# Shaping a nanobody against ribosomal protein S24e

The target is S24e, a protein of the 30S ribosomal subunit from Methanomicrobiaceae. The site combines a strand near its N-terminus with a neighboring helix that carries both acidic and hydrophobic side chains.

Target sequence: MTTIDINFTKYEESVEMKRKDIEFTLNFEGAIPARKDILDEISLCYGAPQELVALDKLRTVRGKKQANGKARIYPDSQTMKRCEKKPRK

Starting nanobody: EVKLVESGGGLVQPGGSLRLSCAASGFTVSLAPVGWYRQTPGKQRDLVADIDIPGGTRYGDSVKGRFTISRDNTKNTVYLQMNSLKPEDTAVYYCARIRRLSSGYYNYWGQGTQVTVSS

A model of the two together, with the target as the first chain:
Amino acid sequence: MTTIDINFTKYEESVEMKRKDIEFTLNFEGAIPARKDILDEISLCYGAPQELVALDKLRTVRGKKQANGKARIYPDSQTMKRCEKKPRK
Amino acid sequence: EVKLVESGGGLVQPGGSLRLSCAASGFTVSLAPVGWYRQTPGKQRDLVADIDIPGGTRYGDSVKGRFTISRDNTKNTVYLQMNSLKPEDTAVYYCARIRRLSSGYYNYWGQGTQVTVSS
């Protein structure tokens, strides 16, 4: 039986960038959660369509059933395309 | 440990008002969706209202325009202002931290507070 637990740890709005910056942790007992499931939860918690969410690769925590994640939510696809073209630090 | 403690329930006449409070500990109310549900004996818990992380709100059809959900992040508390109460609003009201996993919803629940609307 696979059990997952997604906990959001940071939420910041950038008026300048017109985006929302999100951080979260995952705790799981089985397989690492699918990307779709993470996007569904973000959409639920933040009231945003999945296509406007840029989800970074998860960073697993060595020796634990844990991962850390980051995502950005945009107001529209034009803003997302513009901002996601550039490399992020 | 996540805890939710409801208060503010009671007996009120039709047309009256009541304000419910949900004091949270073990999590930050602005970093999880939080909602109010209600239940009558023999029925499932029904969504009354919820508030998402950015502050967006949703309401059940039967309470739209009469009930307002809000939160006070400095007190880590969520409120339900209930106006124009009807006998049909009689129920146990539960506060919940809403939590969805891939297999379904696994909310953290408070113990509930009784609201009774009767003349």

All structures and binding changes here come from computer prediction, with nothing measured at the bench. Residues are numbered sequentially along each chain, not by an antibody scheme. Each candidate makes replacements in the nanobody and is compared with the parent, the best design so far.

## CDR2 and CDR3 along the helix

The first candidate combines D52->G and Y105->L, and is predicted to bind worse. In the parent, D52 in CDR2 grazes target residues L44 through G47, while Y105 in CDR3 rests on target L44. The candidate has no reliable placement. Glycine may loosen the loop, or leucine may substitute poorly for the ring.

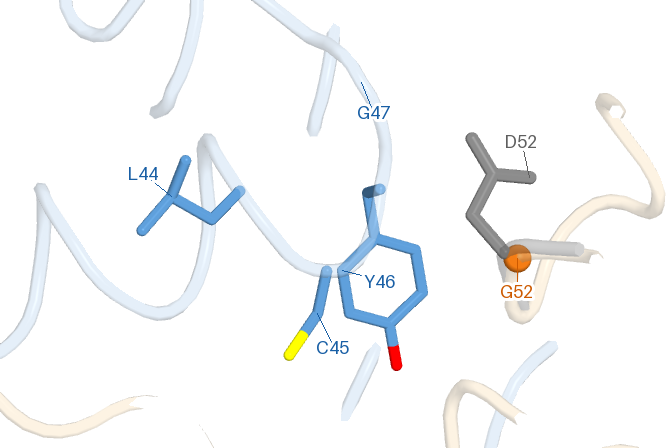
D52->G beside target L44, C45, Y46 and G47, with the old side chain gray, the new residue orange and the target blue. Dashes in these pictures mark polar contacts in a single prediction; the discussion ignores those that don't recur across predictions.

P54->F is disfavored by the calculation. The parent's proline lies against target Y11 and Y46, and with phenylalanine the model cannot settle on a complex. Proline's compact ring suits aromatic surfaces and restrains the backbone, so the replacement may disturb both fit and loop shape.

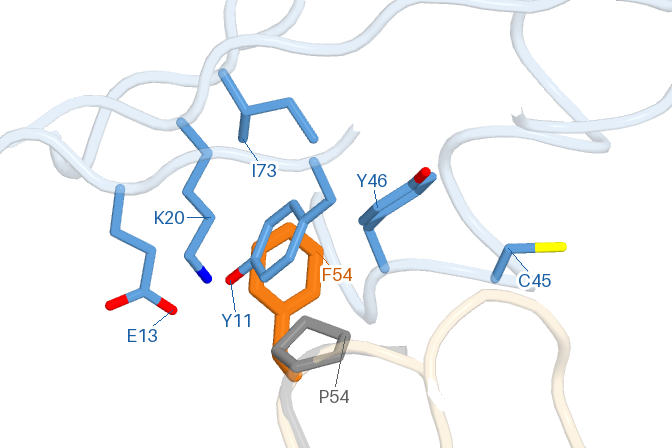
P54->F laid onto the parent's pose, near target Y11, K20 and Y46.

R100->N is predicted to be harmless but brings no gain, so the parent stays. Arginine forms a salt bridge with target E41, hydrogen bonds to the backbone of target D40 and leans on D40 and L44. Asparagine keeps only the L44 contact, suggesting that those polar interactions add little overall.

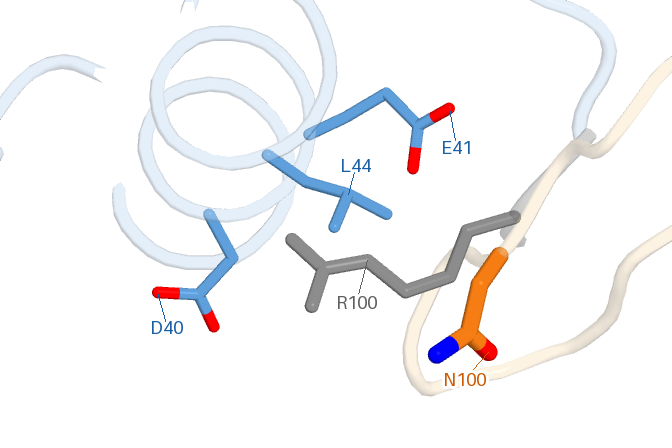
R100->N with target D40, E41 and L44.

With I53->V and L101->S, predicted binding is weaker. I53 nestles among target F8, Y11, C45 and Y46, sharing a backbone hydrogen bond with C45, and L101 touches target I4. Both replacements remove hydrophobic surface, and either could explain why the docking becomes uncertain.

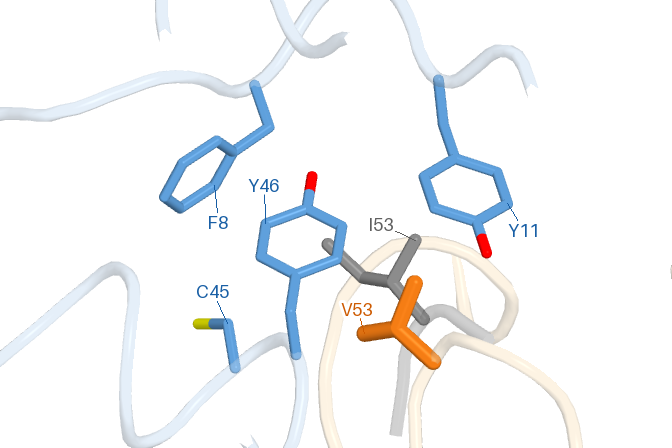
I53->V among target F8, Y11, C45 and Y46.

The pair D52->R and P54->F is less likely to bind, by the model. The parent's contacts at the end of the target helix give way to an uncertain arrangement. Phenylalanine is already disfavored alone, so this says little about arginine.

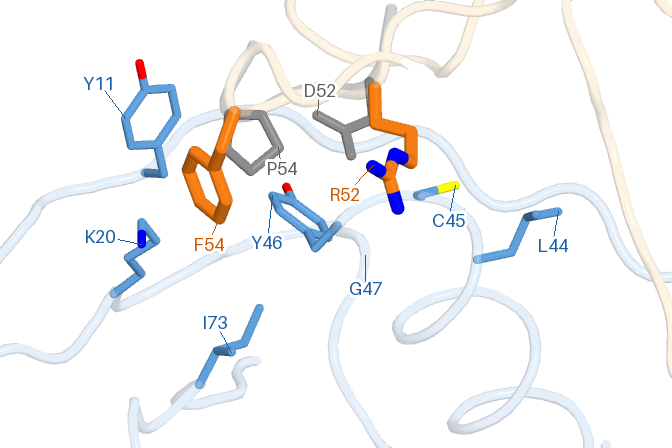
D52->R and P54->F near target Y11 and L44 through G47.

Combining I53->L with R100->G is predicted to be harmful, and no dependable complex emerges. Leucine branches differently from isoleucine and may sit poorly among the target's aromatic rings. Alternatively, glycine may make CDR3 too flexible while giving up the target L44 contact that asparagine retains.

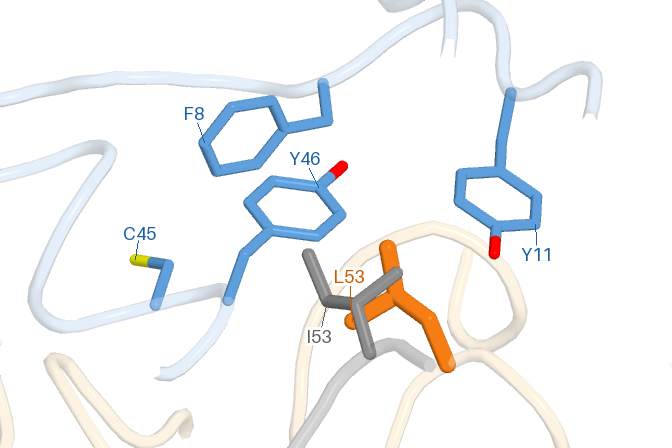
I53->L with target F8, Y11, C45 and Y46.

D52->P on its own is predicted to bind worse. Aspartate only brushes the target, so lost contacts hardly explain why the model can no longer place the nanobody. Proline may distort the backbone that presents I53 and P54.

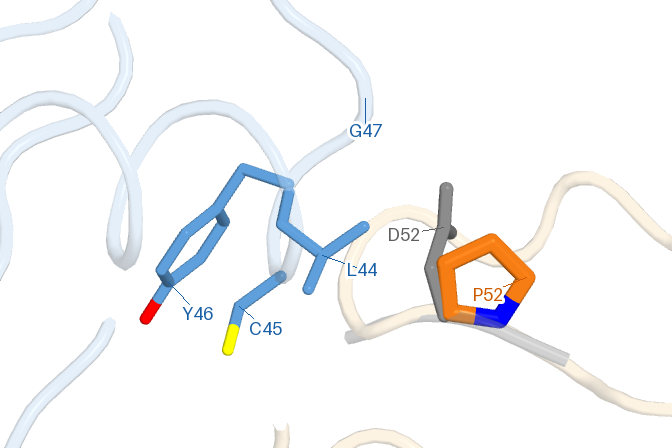
D52->P next to target L44 through G47.

## The strand and the two ends of the helix

The calculation favors D52->N with L101->I, and this candidate becomes the parent. N52 skims the same residues as aspartate, now without a charge. I101 keeps the contact with target I4 and adds T3, while the binder's R100 loses its hydrogen bond to target D40. Either charge removal or broader packing could account for the gain.

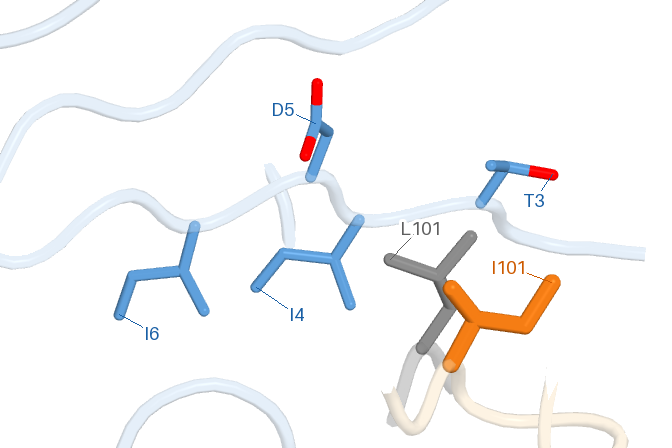
L101->I beside target T3, I4, D5 and I6.

Predicted binding is stronger with T28->P and S102->Y, and both carry forward. Position 102 trades a hydrogen bond to the backbone of target T2 for packing against target P33, a natural partner for an aromatic ring. The binder's R97 also gains a hydrogen bond to the backbone of target I6. Position 28 has no stable contact before or after, although proline could help by stiffening CDR1.

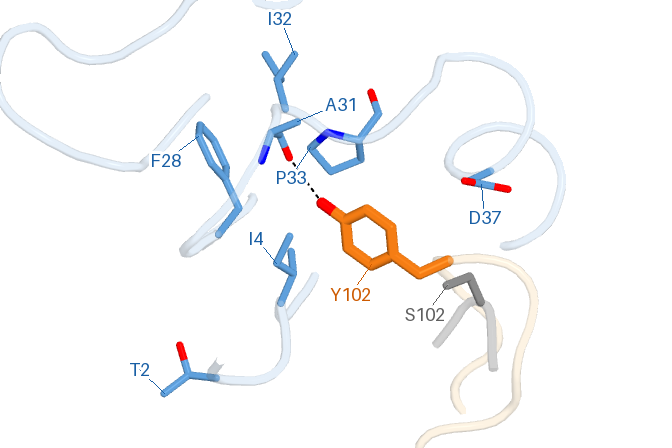
S102->Y near target T2, P33 and D37.

I53->L with Y102->L is predicted to bind far worse. This alters both the side chain among the target's aromatic rings and the one on target P33, leaving no trustworthy pose. Suspicion again falls on leucine at 53, though it is not isolated.

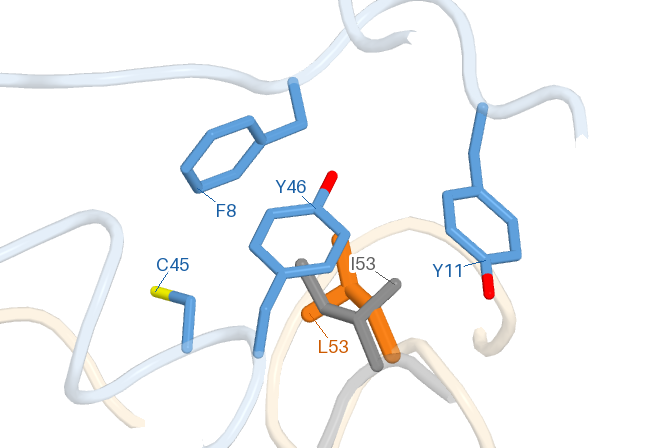
I53->L facing target F8, Y11, C45 and Y46.

N52->T with Y102->A leaves predicted binding about the same, and neither is kept. Threonine turns a glancing approach into packing on target Y46, while alanine loses target P33 and just reaches D37. The effects may cancel, or both may be small. In this combination, the tyrosine is dispensable.

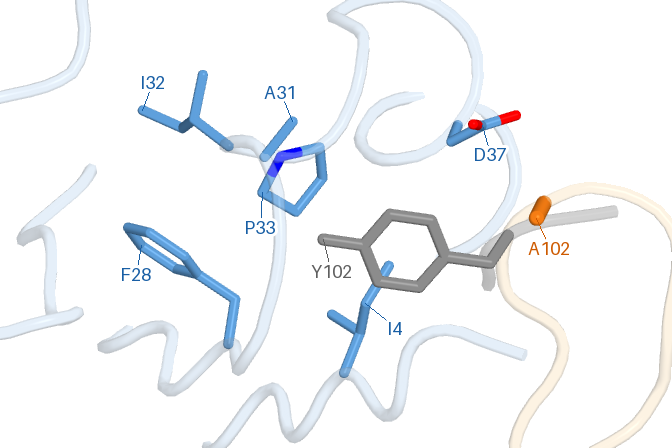
Y102->A near target I4, P33 and D37.

## CDR2 and the target's tyrosines

N52->D with P54->E is strongly disfavored by the calculation, and the binding mode becomes uncertain. Two negative charges arrive where the parent offers a neutral amide near the helix and a proline against target Y11 and Y46. Earlier designs accommodate D52, making glutamate the likelier cause.

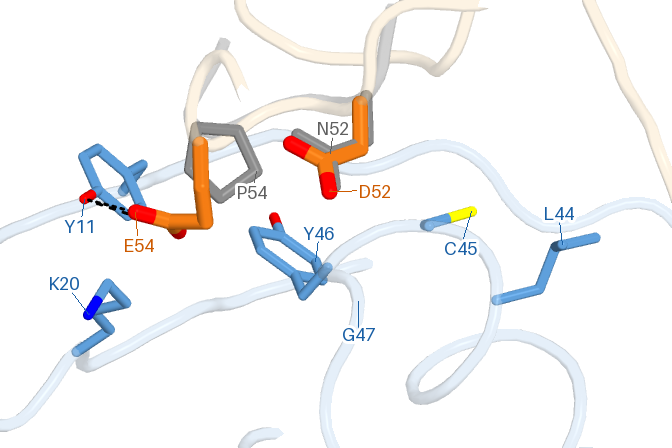
N52->D and P54->E near target Y11, K20 and Y46.

P54->D alone makes predicted binding far weaker. The proline ring that meets target Y11 and Y46 is gone, and no convincing complex remains. Burying a carboxylate is costly, but since phenylalanine is also disfavored, the common problem is probably the loss of proline's shape and rigidity.

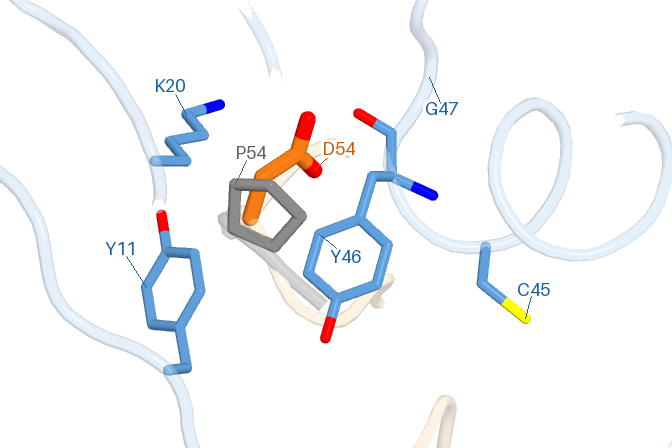
P54->D with target Y11, K20, C45 and Y46.

A candidate carrying I53->L and S103->R is much less likely to bind, by the model, and cannot be docked with confidence. S103 has no lasting target contact to lose, whereas I53 fills the aromatic patch. Arginine could cause its own trouble, but leucine at 53 is now disfavored alongside three different replacements.

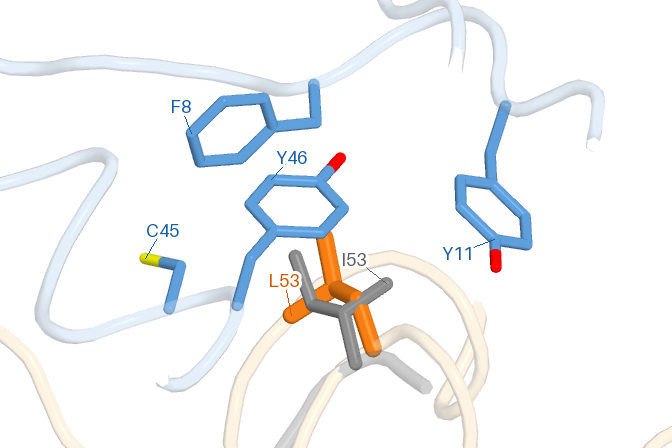
I53->L surrounded by target F8, Y11, C45 and Y46.

## Between the strand and the helix

R99->N is predicted to be helpful and joins the parent. R99 forms a salt bridge with target D5 in the starting design, but by now it hydrogen bonds to the backbone of target I4. Asparagine instead lies against target E41. The shorter, neutral side chain may let CDR3 settle more closely between strand and helix.

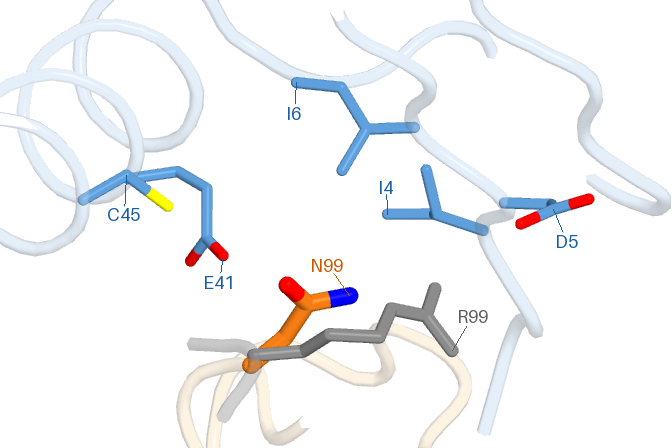
R99->N with target I4, D5, I6 and E41.

Together, I53->F and P54->W are predicted to be very harmful. The parent's residues fit against target F8, Y11 and Y46, with I53 bonded backbone to backbone with target C45. The larger rings yield no reliable pose, plausibly because they crowd this close approach.

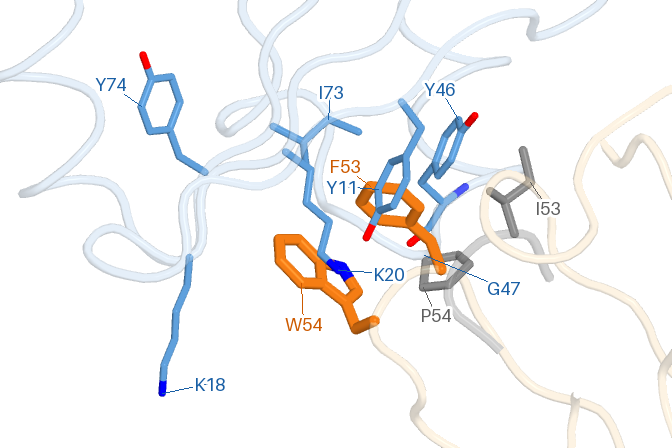
I53->F and P54->W near target Y11, K20, Y46 and I73.

P33->L, in the nanobody's CDR1, is predicted to bind better and is kept. Proline touches only target C45, while leucine reaches both C45 and L44. The longer nonpolar side chain probably covers more of the helix's hydrophobic face.

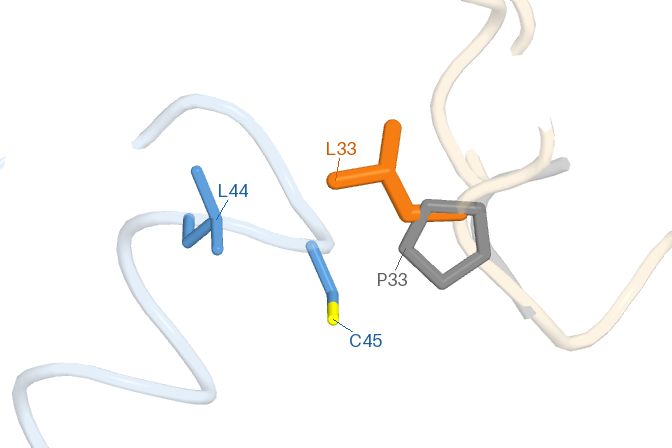
The binder's P33->L beside target L44 and C45.

The calculation disfavors Y105->D. In this parent, the tyrosine spans strand and helix, lying against target I4, I6 and E41 and hydrogen bonding to the backbone of target D37. Aspartate holds no steady contact, and its charge may be unwelcome near the acidic helix. A new hydrogen bond from the binder's N99 to target D5 does not make up the loss.

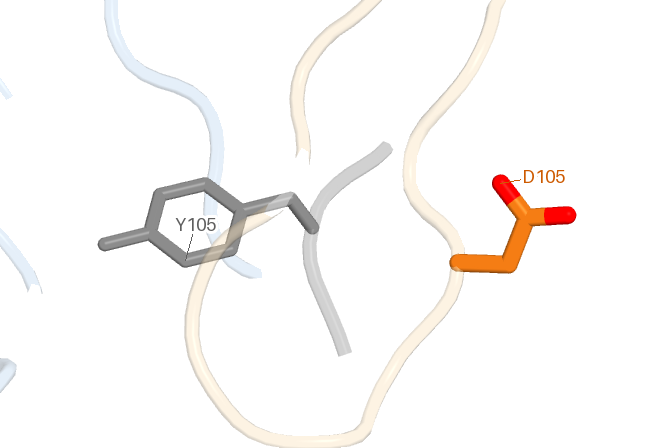
Y105->D with the parent laid onto the new pose, and no target residue near enough to be drawn.

## What this target wants from a binder

The best design carries T28->P, P33->L, D52->N, R99->N, L101->I and S102->Y. It is predicted to bind far better than the start, with a confidently modelled interface.

Final sequence: EVKLVESGGGLVQPGGSLRLSCAASGFPVSLALVGWYRQTPGKQRDLVADINIPGGTRYGDSVKGRFTISRDNTKNTVYLQMNSLKPEDTAVYYCARINRIYSGYYNYWGQGTQVTVSS

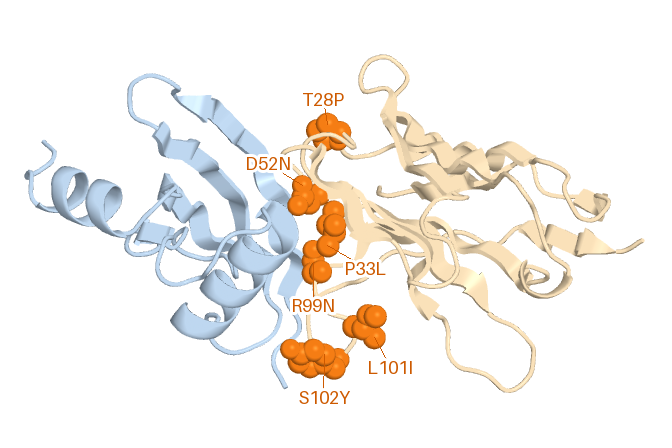
The final complex, with the target pale blue, the nanobody pale orange and side chains that differ from the start as orange spheres.

The predictions favor compact, nonpolar side chains on the patch formed by target F8, Y11, C45 and Y46: isoleucine at binder position 53 and proline at 54. The case for proline rests on single replacements, and the case for isoleucine only on pairs. The binder's L31 and L33 extend this surface, with leucine preferred over proline at 33.

In CDR3, they favor tyrosine over aspartate at 105, bridging strand and helix, and asparagine over arginine at 99. In the final model, the binder's G104 and Y106 form backbone hydrogen bonds with target I4. Its R97 makes a salt bridge with target D5 and hydrogen bonds to I6 and N7, and its Y108 also bonds to D5. None of these four positions is tested by replacement.

There appears to be more freedom at binder positions 100 and 102, and small, neutral asparagine or threonine is accommodated at 52. Neither I101 nor Y102 remains among the main final contacts. The predictions argue against proline at 52, reshaping I53, putting bulk or negative charge at 54, and swapping the ring at 105 for an acid.